# An antibody Fv against an ArsR family regulator

We start with an antibody Fv whose loops sit against an ArsR family transcriptional regulator from the Rhizobium/Agrobacterium group. Every structure here is computed, and each change in binding reflects a model's assessment of the interface, with nothing measured.

The target: MSHENRLLILCILSEGEKTVGELEVLLQLQQAIVSQQLARLRMDNLVESRRSGRQIYYSITNPAVKELVSVLYQMYCSPAGEETTFDLRD

The starting design: VH: EVQLLESGGGLVQPGGSLRLSCAASGFTFSKYDMSWVRQAPGKGLEWVSAILRSIKMAYYADSVKGRFTISRDNSKNTLYLQMNSLRDEDTAVYYCAKAPNAHSVFIFSDWGQGTLVTVSS VL: DIQMTQSPSSLSASVGDRVTITCQASQDVRDRLNWYQQRPGKAPKLLIFEADELETGVPSRFSGSGSGTDFTFTISSLQPEDIATYYCQQYSSLPLTFGQGTKLEIK

Structure prediction before any mutation:
């Protein structure tokens, strides 16, 4: 459960930065749960945060992490055999 | 400049199937999340389904879950909606909608003109 | 599901009038609320997102305000081309839901 949520967060962030609120909607999870998972990912240096106005945005900025996530994406986030291209925001 | 053109609507009997297409141009299709939104004649707007850009993560309204399948083909700049087990209440104009850039999922910044689906015996 | 209730359901106003439409959410949606305009026979058009942000190319007579559960959409000086049905839409939780619409007519 927690592992799956963190993987899904990484899959979503691989396509661009998101706020906690956007992740809540995409994952259908409560704010506290999403925030807890993001804190764990940030502690592991897998995501970074930046403040812009009233919002905090999370992203994957490290190229090595982006490449790792693209491999995991193909295994867990994209059904086998249909969509093989992983489009990082860059 | 952004253009979304829906097609594939028509008259179908209850229990039938249709596949809607939305041809996109004027933007880099693969970089945007997409949705279907419908409007029954004389009624308001109802969100149907959304699909993320390069990821095949898809979301559905409860009223269509299990019957409709959203998909996209980035090589053809086309969004699809496969509609199975159609019911009278699925009669509507179906709009293709594009989200803006990052920070704003489920905001519908650009819309097509719609295609009419009529489910009637 | 979060239900969105618009008031009024319809109204008539004269050119130049200030028009106000309200939208009430059944649960807190923070600032995750959009406003759309749908002219007769046309597709909807985004006017306002995040409760109060004006979409590019939208005239400044349109504005939005509010947060939480109570939101207001205002046309400061009604123009003839503003004949349309207006919808609010929340994106705080799935399913995404729209208000029932407010039909605006010119006297």
């Amino acid at each position: 459960m927690s592992h799956e949520n963190r993987l899904l967060i990484l899959c979503i962030l691989s396509e661009g930065e998101k706020t906690v609120g956007e992740l809540e909607v995409l994952l259908q999870l409560q704010q506290a749960i999403v925030s807890q998972q993001l804190a764990r990912l940030r502690m592991d240096n897998l995501v970074e945060s930046r403040r812009s106005g009233r919002q905090i945005y999370y992203s994957i900025t490290n190229p090595a992490v982006k490449e790792l996530v693209s491999v995991l994406y193909q295994m867990y986030c994209s059904p086998a055999g249909e969509e093989t291209t992983f489009d990082l925001r860059d | 400049e952004v253009q979304l053109l829906e097609s594939g609507g028509g008259l179908v009997q209850p229990g039938g199937s249709l596949r809607l297409s939305c041809a996109a141009s004027g933007f880099t299709f693969s970089k945007y999340d997409m949705s279907w939104v419908r409007q029954a004649p004389g009624k308001g707007l109802e969100w149907v389904s959304a699909i993320l850009r390069s990821i095949k993560m898809a979301y559905y309204a409860d009223s269509v879950k299990g019957r409709f399948t959203i998909s996209r083909d980035n090589s053809k700049n086309t969004l699809y909606l496969q509609m199975n087990s159609l019911r009278d209440e699925d009669t509507a104009v179906y709009y293709c909608a594009k989200a803006p850039n990052a920070h704003s999922v489920f905001i519908f910044s650009d819309w097509g003109q719609g295609t009419l689906v009529t489910v009637s015996s | 599901d979060i239900q969105m209730t618009q008031s009024p359901s319809s109204l008539s106003a004269s050119v130049g009038d200030r028009v106000t439409i309200t939208c009430q959410a059944s649960q807190d949606v923070r600032d995750r609320l959009n406003w759309y305009q749908q002219r007769p026979g046309k597709a909807p058009k985004l006017l306002i997102f995040e409760a109060d942000e004006l979409e590019t190319g939208v005239p400044s007579r349109f504005s939005g305000s509010g947060s939480g559960t109570d939101f207001t959409f205002t046309i400061s000086s009604l123009q003839p081309e503003d004949i349309a049905t207006y919808y609010c839409q929340q994106y705080s939780s799935l399913p995404l839901t729209f208000g029932q619409g407010t039909k605006l007519e010119i006297k």

Numbering runs sequentially along each chain. Binder residues are marked heavy or light, and all others belong to the target.

Heavy CDR2 lies across a largely hydrophobic surface formed by Leu8, Cys11, Ile12 and Tyr73, with Glu15 alongside. Heavy CDR3 reaches Glu17 and Glu22 and sets heavy Phe106 against Val25 and Leu26. On that same helix, light Arg30 pairs with Glu24, while light Leu94 rests on Val25 and nearby Gln28.

## The heavy loops around Glu15 and Leu26

Trial 1 is heavy R53G + heavy A102S + light Y91V, and the predicted effect is positive. Heavy Arg53 forms a salt bridge with Glu15 but also sits near the like-charged Lys18, and glycine gives up both. Heavy Ser102 grazes Glu15, Gly16 and Lys18, light Val91 stays marginal to Val25, and heavy Met57 picks up Phe86 and Leu88. Relief of repulsion may contribute, though we cannot separate the three mutations. This becomes the working design.

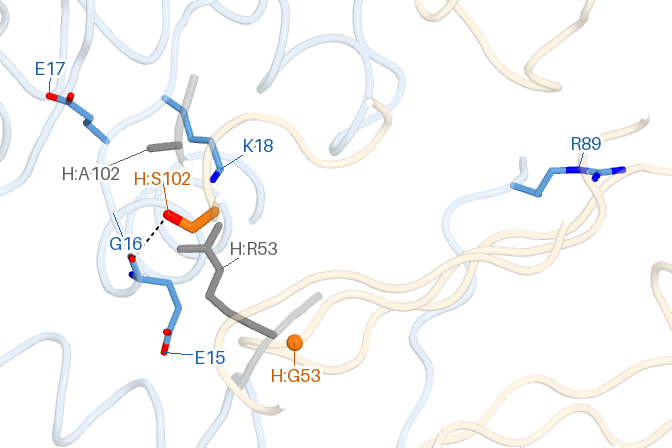
Heavy R53G and A102S near Glu15, Gly16, Glu17 and Lys18, with old side chains gray, new ones orange and target residues blue. The close-ups each come from a single predicted structure, whose polar contacts are dashed; a bond that most other predictions lack is treated as absent in the text.

In trial 2, heavy M57Y + heavy S102E + light V91F has a strongly negative predicted effect. Heavy Met57 had been lying against Leu8, Phe86 and Leu88, while the other two positions only brushed the target. All three side chains grow, so crowding is plausible, but the model finds no reliable pose in which to check.

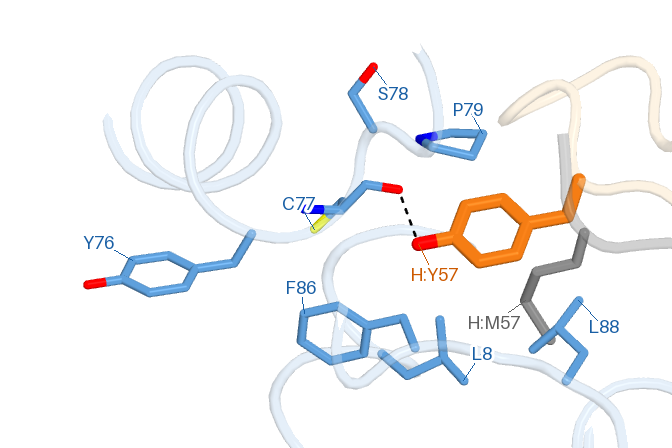
Heavy M57Y with Leu8, Pro79, Phe86 and Leu88.

Trial 3 tries heavy S102T + light E50D, and the predicted effect is neutral. Heavy Thr102 skims Glu15 and Lys18 much as serine does. Light Glu50 sits close to the like-charged Glu22, whereas the shorter aspartate makes a backbone hydrogen bond to Arg54. Heavy Met57 loses Phe86. These conservative swaps seem tolerated, but we keep neither.

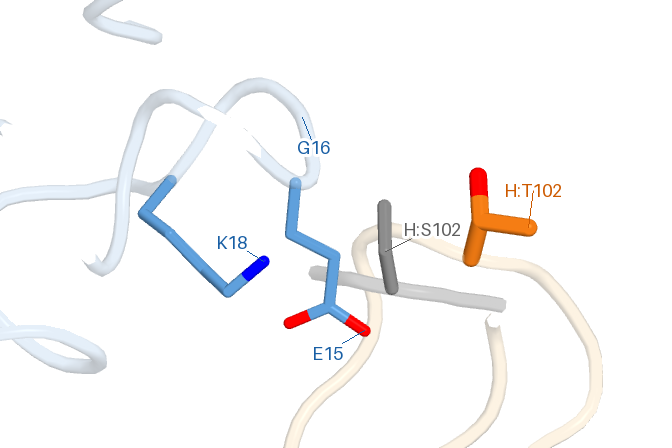
Heavy S102T beside Glu15, Gly16 and Lys18.

For trial 4, heavy L52Y + heavy K56S + heavy Y59E, the prediction is strongly negative. In the working design, heavy Leu52 and heavy Tyr59 both rest on Leu26, the tyrosine also bonds to its backbone, and heavy Lys56 bonds to the backbone of Glu82. The variant cannot be placed with confidence. Extra bulk and a negative charge beside Leu26 could each be responsible, as could losing the lysine.

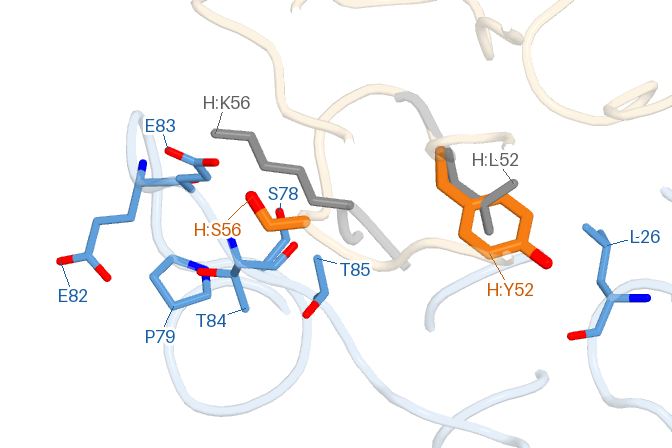
Heavy K56S and L52Y, laid onto the earlier design's pose, with Leu26, Pro79 and Glu82.

Trial 5 pairs heavy S102D + heavy F106G, with a negative predicted effect. Heavy Asp102 gains a backbone hydrogen bond to Lys18, but glycine leaves nothing where heavy Phe106 covered Val25 and Leu26. Heavy Met57 also loses Phe86 and Leu88. Uncovering a hydrophobic patch is the likeliest cost, although the aspartate may share it.

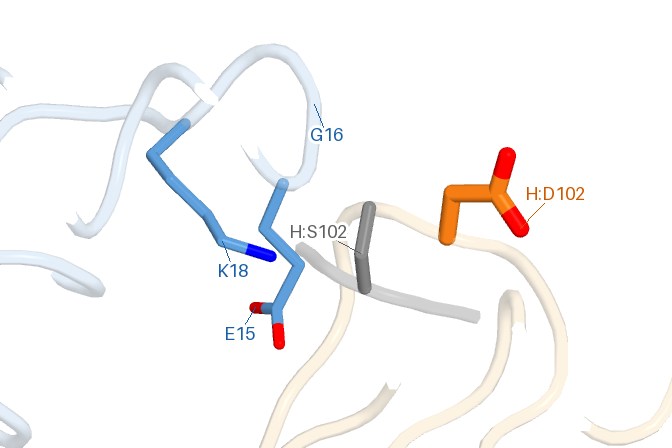
Heavy S102D next to Glu15, Gly16 and Lys18.

## The light chain along Glu24 and Val25

Trial 6 brings light R30E + light V91Q + light L94I, and the predicted effect is negative. Reversing the charge of light Arg30 removes its salt bridge with Glu24. Light Gln91 still only grazes Val25, and light Ile94 leans on Val25 where leucine met Gln28. The links from light Asp31 to Gln55, light Asp52 to Arg54 and heavy Lys56 to Glu82 also disappear, suggesting that the disturbance spreads through the polar contacts.

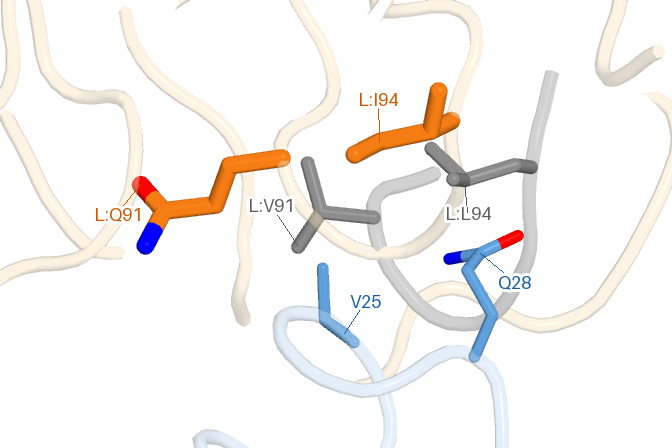
Light L94I and V91Q with Val25 and Gln28.

## Heavy CDR2 and the Ile12 surface

Trial 7 is heavy S54K alone, and its predicted effect is positive. Like serine, the lysine lies against Glu15 and bonds to Tyr73 through its backbone, but it adds a backbone hydrogen bond to Glu15. Heavy Gly53 gains one as well, and heavy Met57 reaches Ile12. A positive charge may help seat the loop beside the glutamate, though no salt bridge appears. Heavy Lys54 joins the working design.

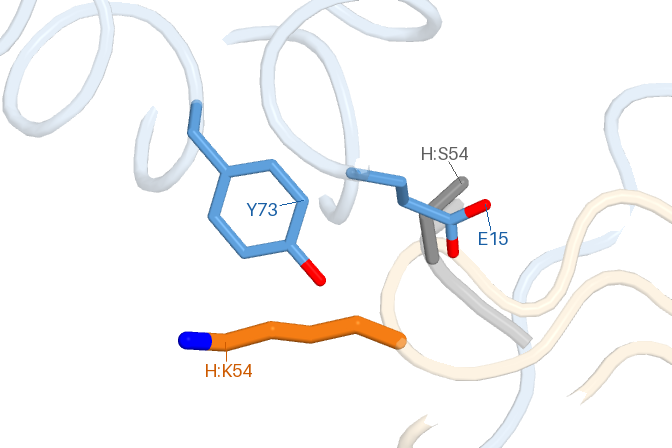
Heavy S54K with Glu15 and Tyr73.

With heavy M57R + light S93A, trial 8 comes out neutral in the prediction. Methionine's packing against Ile12 and Leu88 gives way to an arginine that merely brushes Leu8 and Leu26. Light position 93 stays at the fringe of Val25. That methionine packing appears dispensable, but the working design stays as it is.

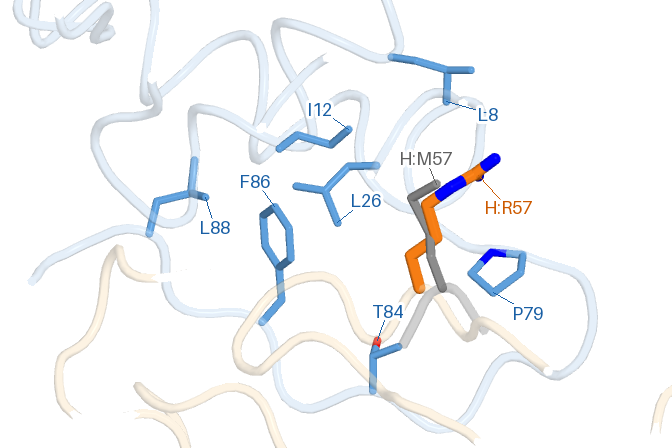
Heavy M57R among Leu8, Ile12, Leu26 and Leu88.

Trial 9 combines heavy D33A + heavy M57R, and the predicted effect is positive. Heavy Asp33 sits near Glu15, acid against acid, and alanine removes that charge without making a steady contact. Heavy Arg57 trades Ile12 and Leu88 for Leu8, while heavy Val105 loses its packing on Glu22. Given trial 8, relief of repulsion is the more likely explanation, though the alanine is never tested alone. Both mutations carry forward.

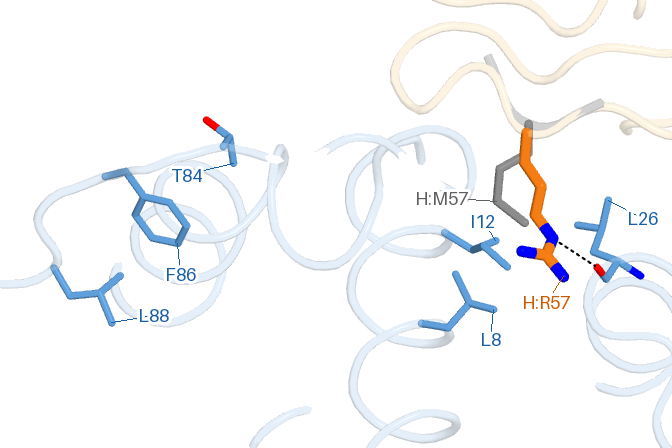
Heavy M57R with Leu8, Ile12, Phe86 and Leu88.

Trial 10, heavy I55R + heavy Y59H + light D52Y, has a strongly negative predicted effect. Heavy Ile55 had nestled among Cys11, Ile12, Tyr73 and Cys77, an awkward setting for a charge. The mutations also replace the tyrosine on Leu26 and the acid that pairs with Arg54. With no trustworthy pose, we cannot say which matters most.

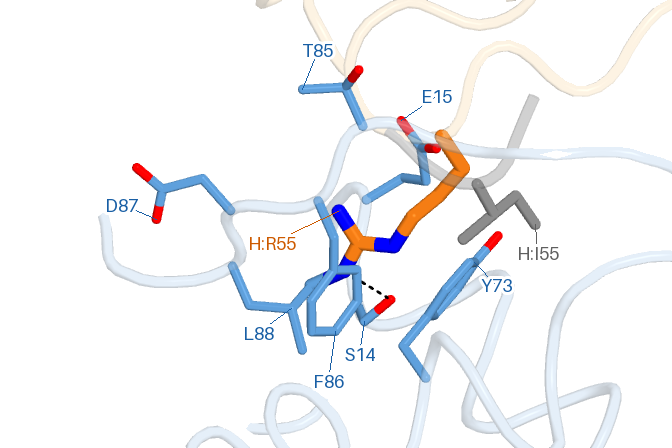
Heavy I55R near Glu15, Tyr73, Phe86 and Leu88.

In trial 11 we have heavy I55M + heavy Y59L, and the prediction is negative. Methionine keeps the backbone bonds and much of the isoleucine's packing, exchanging Cys77 for Glu15, which heavy Leu52 now also touches. Heavy Leu59 still meets Leu26 but has no hydroxyl to bond with its backbone. That lost bond may explain the result, or the flexible methionine may fit less well.

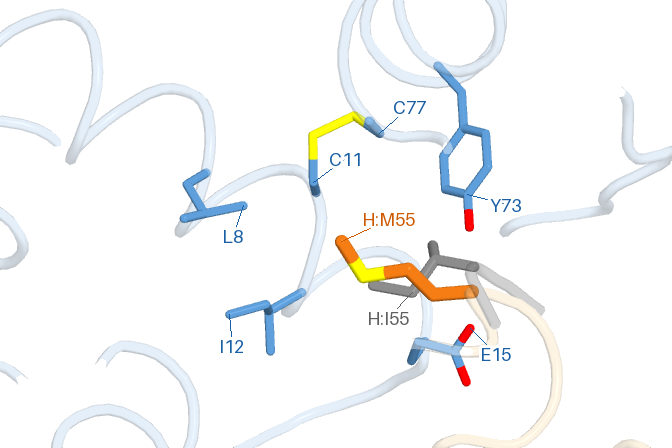
Heavy I55M against Cys11, Ile12, Glu15, Tyr73 and Cys77.

## The CDR3 loops, from Glu17 to Gln28

Trial 12 makes heavy P100L + heavy H103S, for a positive predicted effect. Heavy His103 lies against Glu17 and Tyr57; serine lets go of Tyr57, stays on Glu17 and bonds to its backbone. Light Arg32 loses its packing on Glu22. Neither residue at heavy position 100 holds a steady target contact, so any effect there is presumably through loop shape. Both mutations enter the working design.

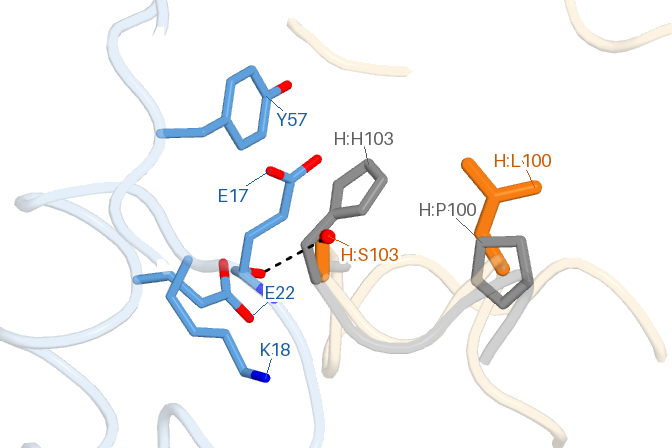
Heavy H103S and P100L with Glu17, Lys18, Glu22 and Tyr57.

The predicted effect of trial 13, heavy S103E + light S93R + light L94W, is negative. Glutamate regains Tyr57, but loses serine's backbone bond to Glu17 and puts a like charge beside it. Light Arg93 only skims Val25, light Trp94 meets Val25 and Gln28 as leucine does, and light Arg32 picks up Gly21. The opposed acids are the clearest suspect.

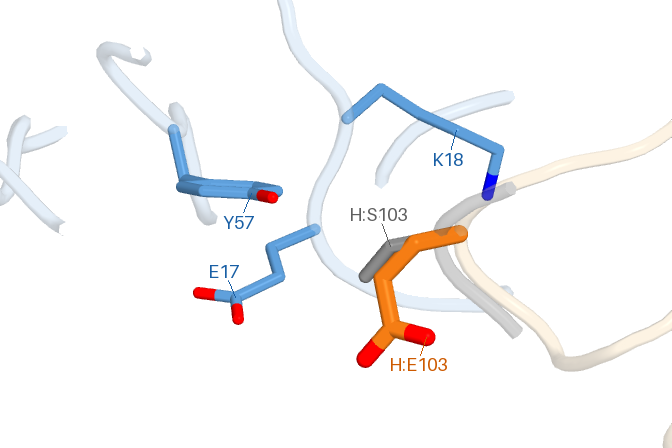
Heavy S103E beside Glu17, Lys18 and Tyr57.

Trial 14 tests heavy S103R + light L94S, and the prediction is strongly negative. The mutations remove the serine that bonds to Glu17 and the leucine that covers Val25 and Gln28, and no dependable pose emerges. Arginine complements Glu17 in charge, but it may be too large here, or losing the leucine may dominate.

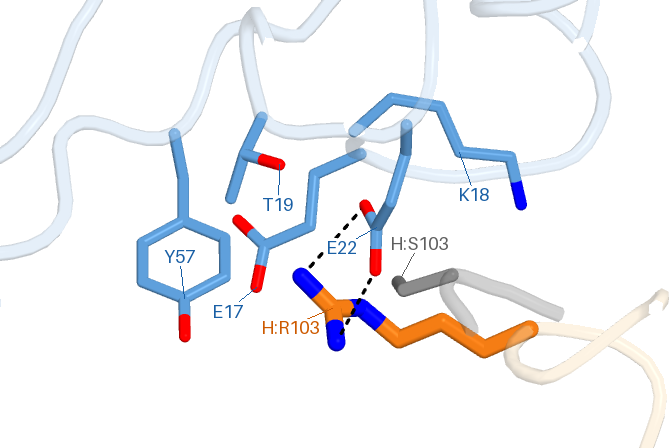
Heavy S103R with Glu17, Lys18, Glu22 and Tyr57.

Trial 15 is light L96I, with a neutral predicted effect. Neither side chain steadily touches the target, and the only new contact is light Arg32 on Gly21. That fits a mild swap outside the contact surface, and we keep the leucine.

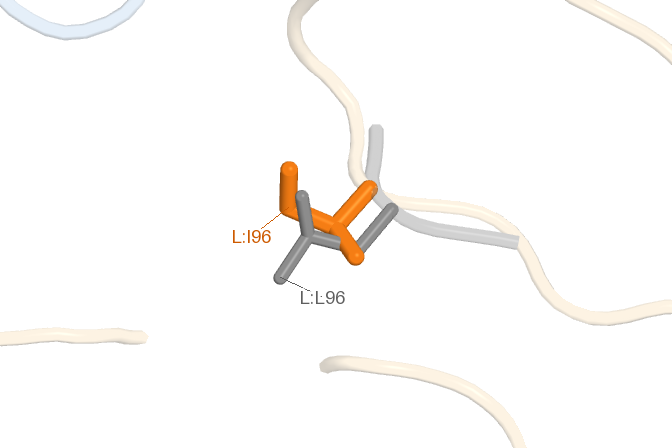
Light L96I, with no target residue close enough to be drawn.

## What this target asks of a binder

The best design comes from trial 12 and carries heavy D33A + R53G + S54K + M57R + P100L + A102S + H103S together with light Y91V. Its modelled interface is confident, and its predicted binding is far better than at the start.

Its sequence: VH: EVQLLESGGGLVQPGGSLRLSCAASGFTFSKYAMSWVRQAPGKGLEWVSAILGKIKRAYYADSVKGRFTISRDNSKNTLYLQMNSLRDEDTAVYYCAKALNSSSVFIFSDWGQGTLVTVSS VL: DIQMTQSPSSLSASVGDRVTITCQASQDVRDRLNWYQQRPGKAPKLLIFEADELETGVPSRFSGSGSGTDFTFTISSLQPEDIATYYCQQVSSLPLTFGQGTKLEIK

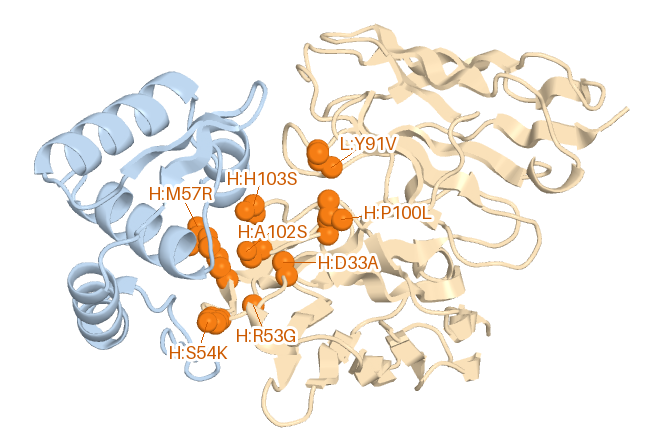
The whole final complex, with the target pale blue, the binder pale orange and side chains that differ from the start as orange spheres.

The predictions favor hydrophobic cover in two places. Heavy Ile55 sits against Cys11, Ile12 and Tyr73, while heavy Phe106, heavy Val105, heavy Tyr59 and light Leu94 gather around Val25 and Leu26, with the tyrosine also bonding to the Leu26 backbone.

Around Glu15, Glu17 and Lys18, they favor hydrogen bonds involving backbone atoms, with lysine at heavy 54 and small polar side chains at heavy 102 and 103. On the light chain they favor matched charges: light Arg30 with Glu24, light Arg32 with Glu22, and light Asp31 and light Asp52 with Arg54.

They lean against acids facing Glu15, Glu17 or Glu24, a charge at heavy 55, long side chains at heavy 102 or 103, and stripping the cover from Val25 and Leu26. Most of these preferences are inferred from mutations made together, and only heavy S54K shows a predicted gain on its own.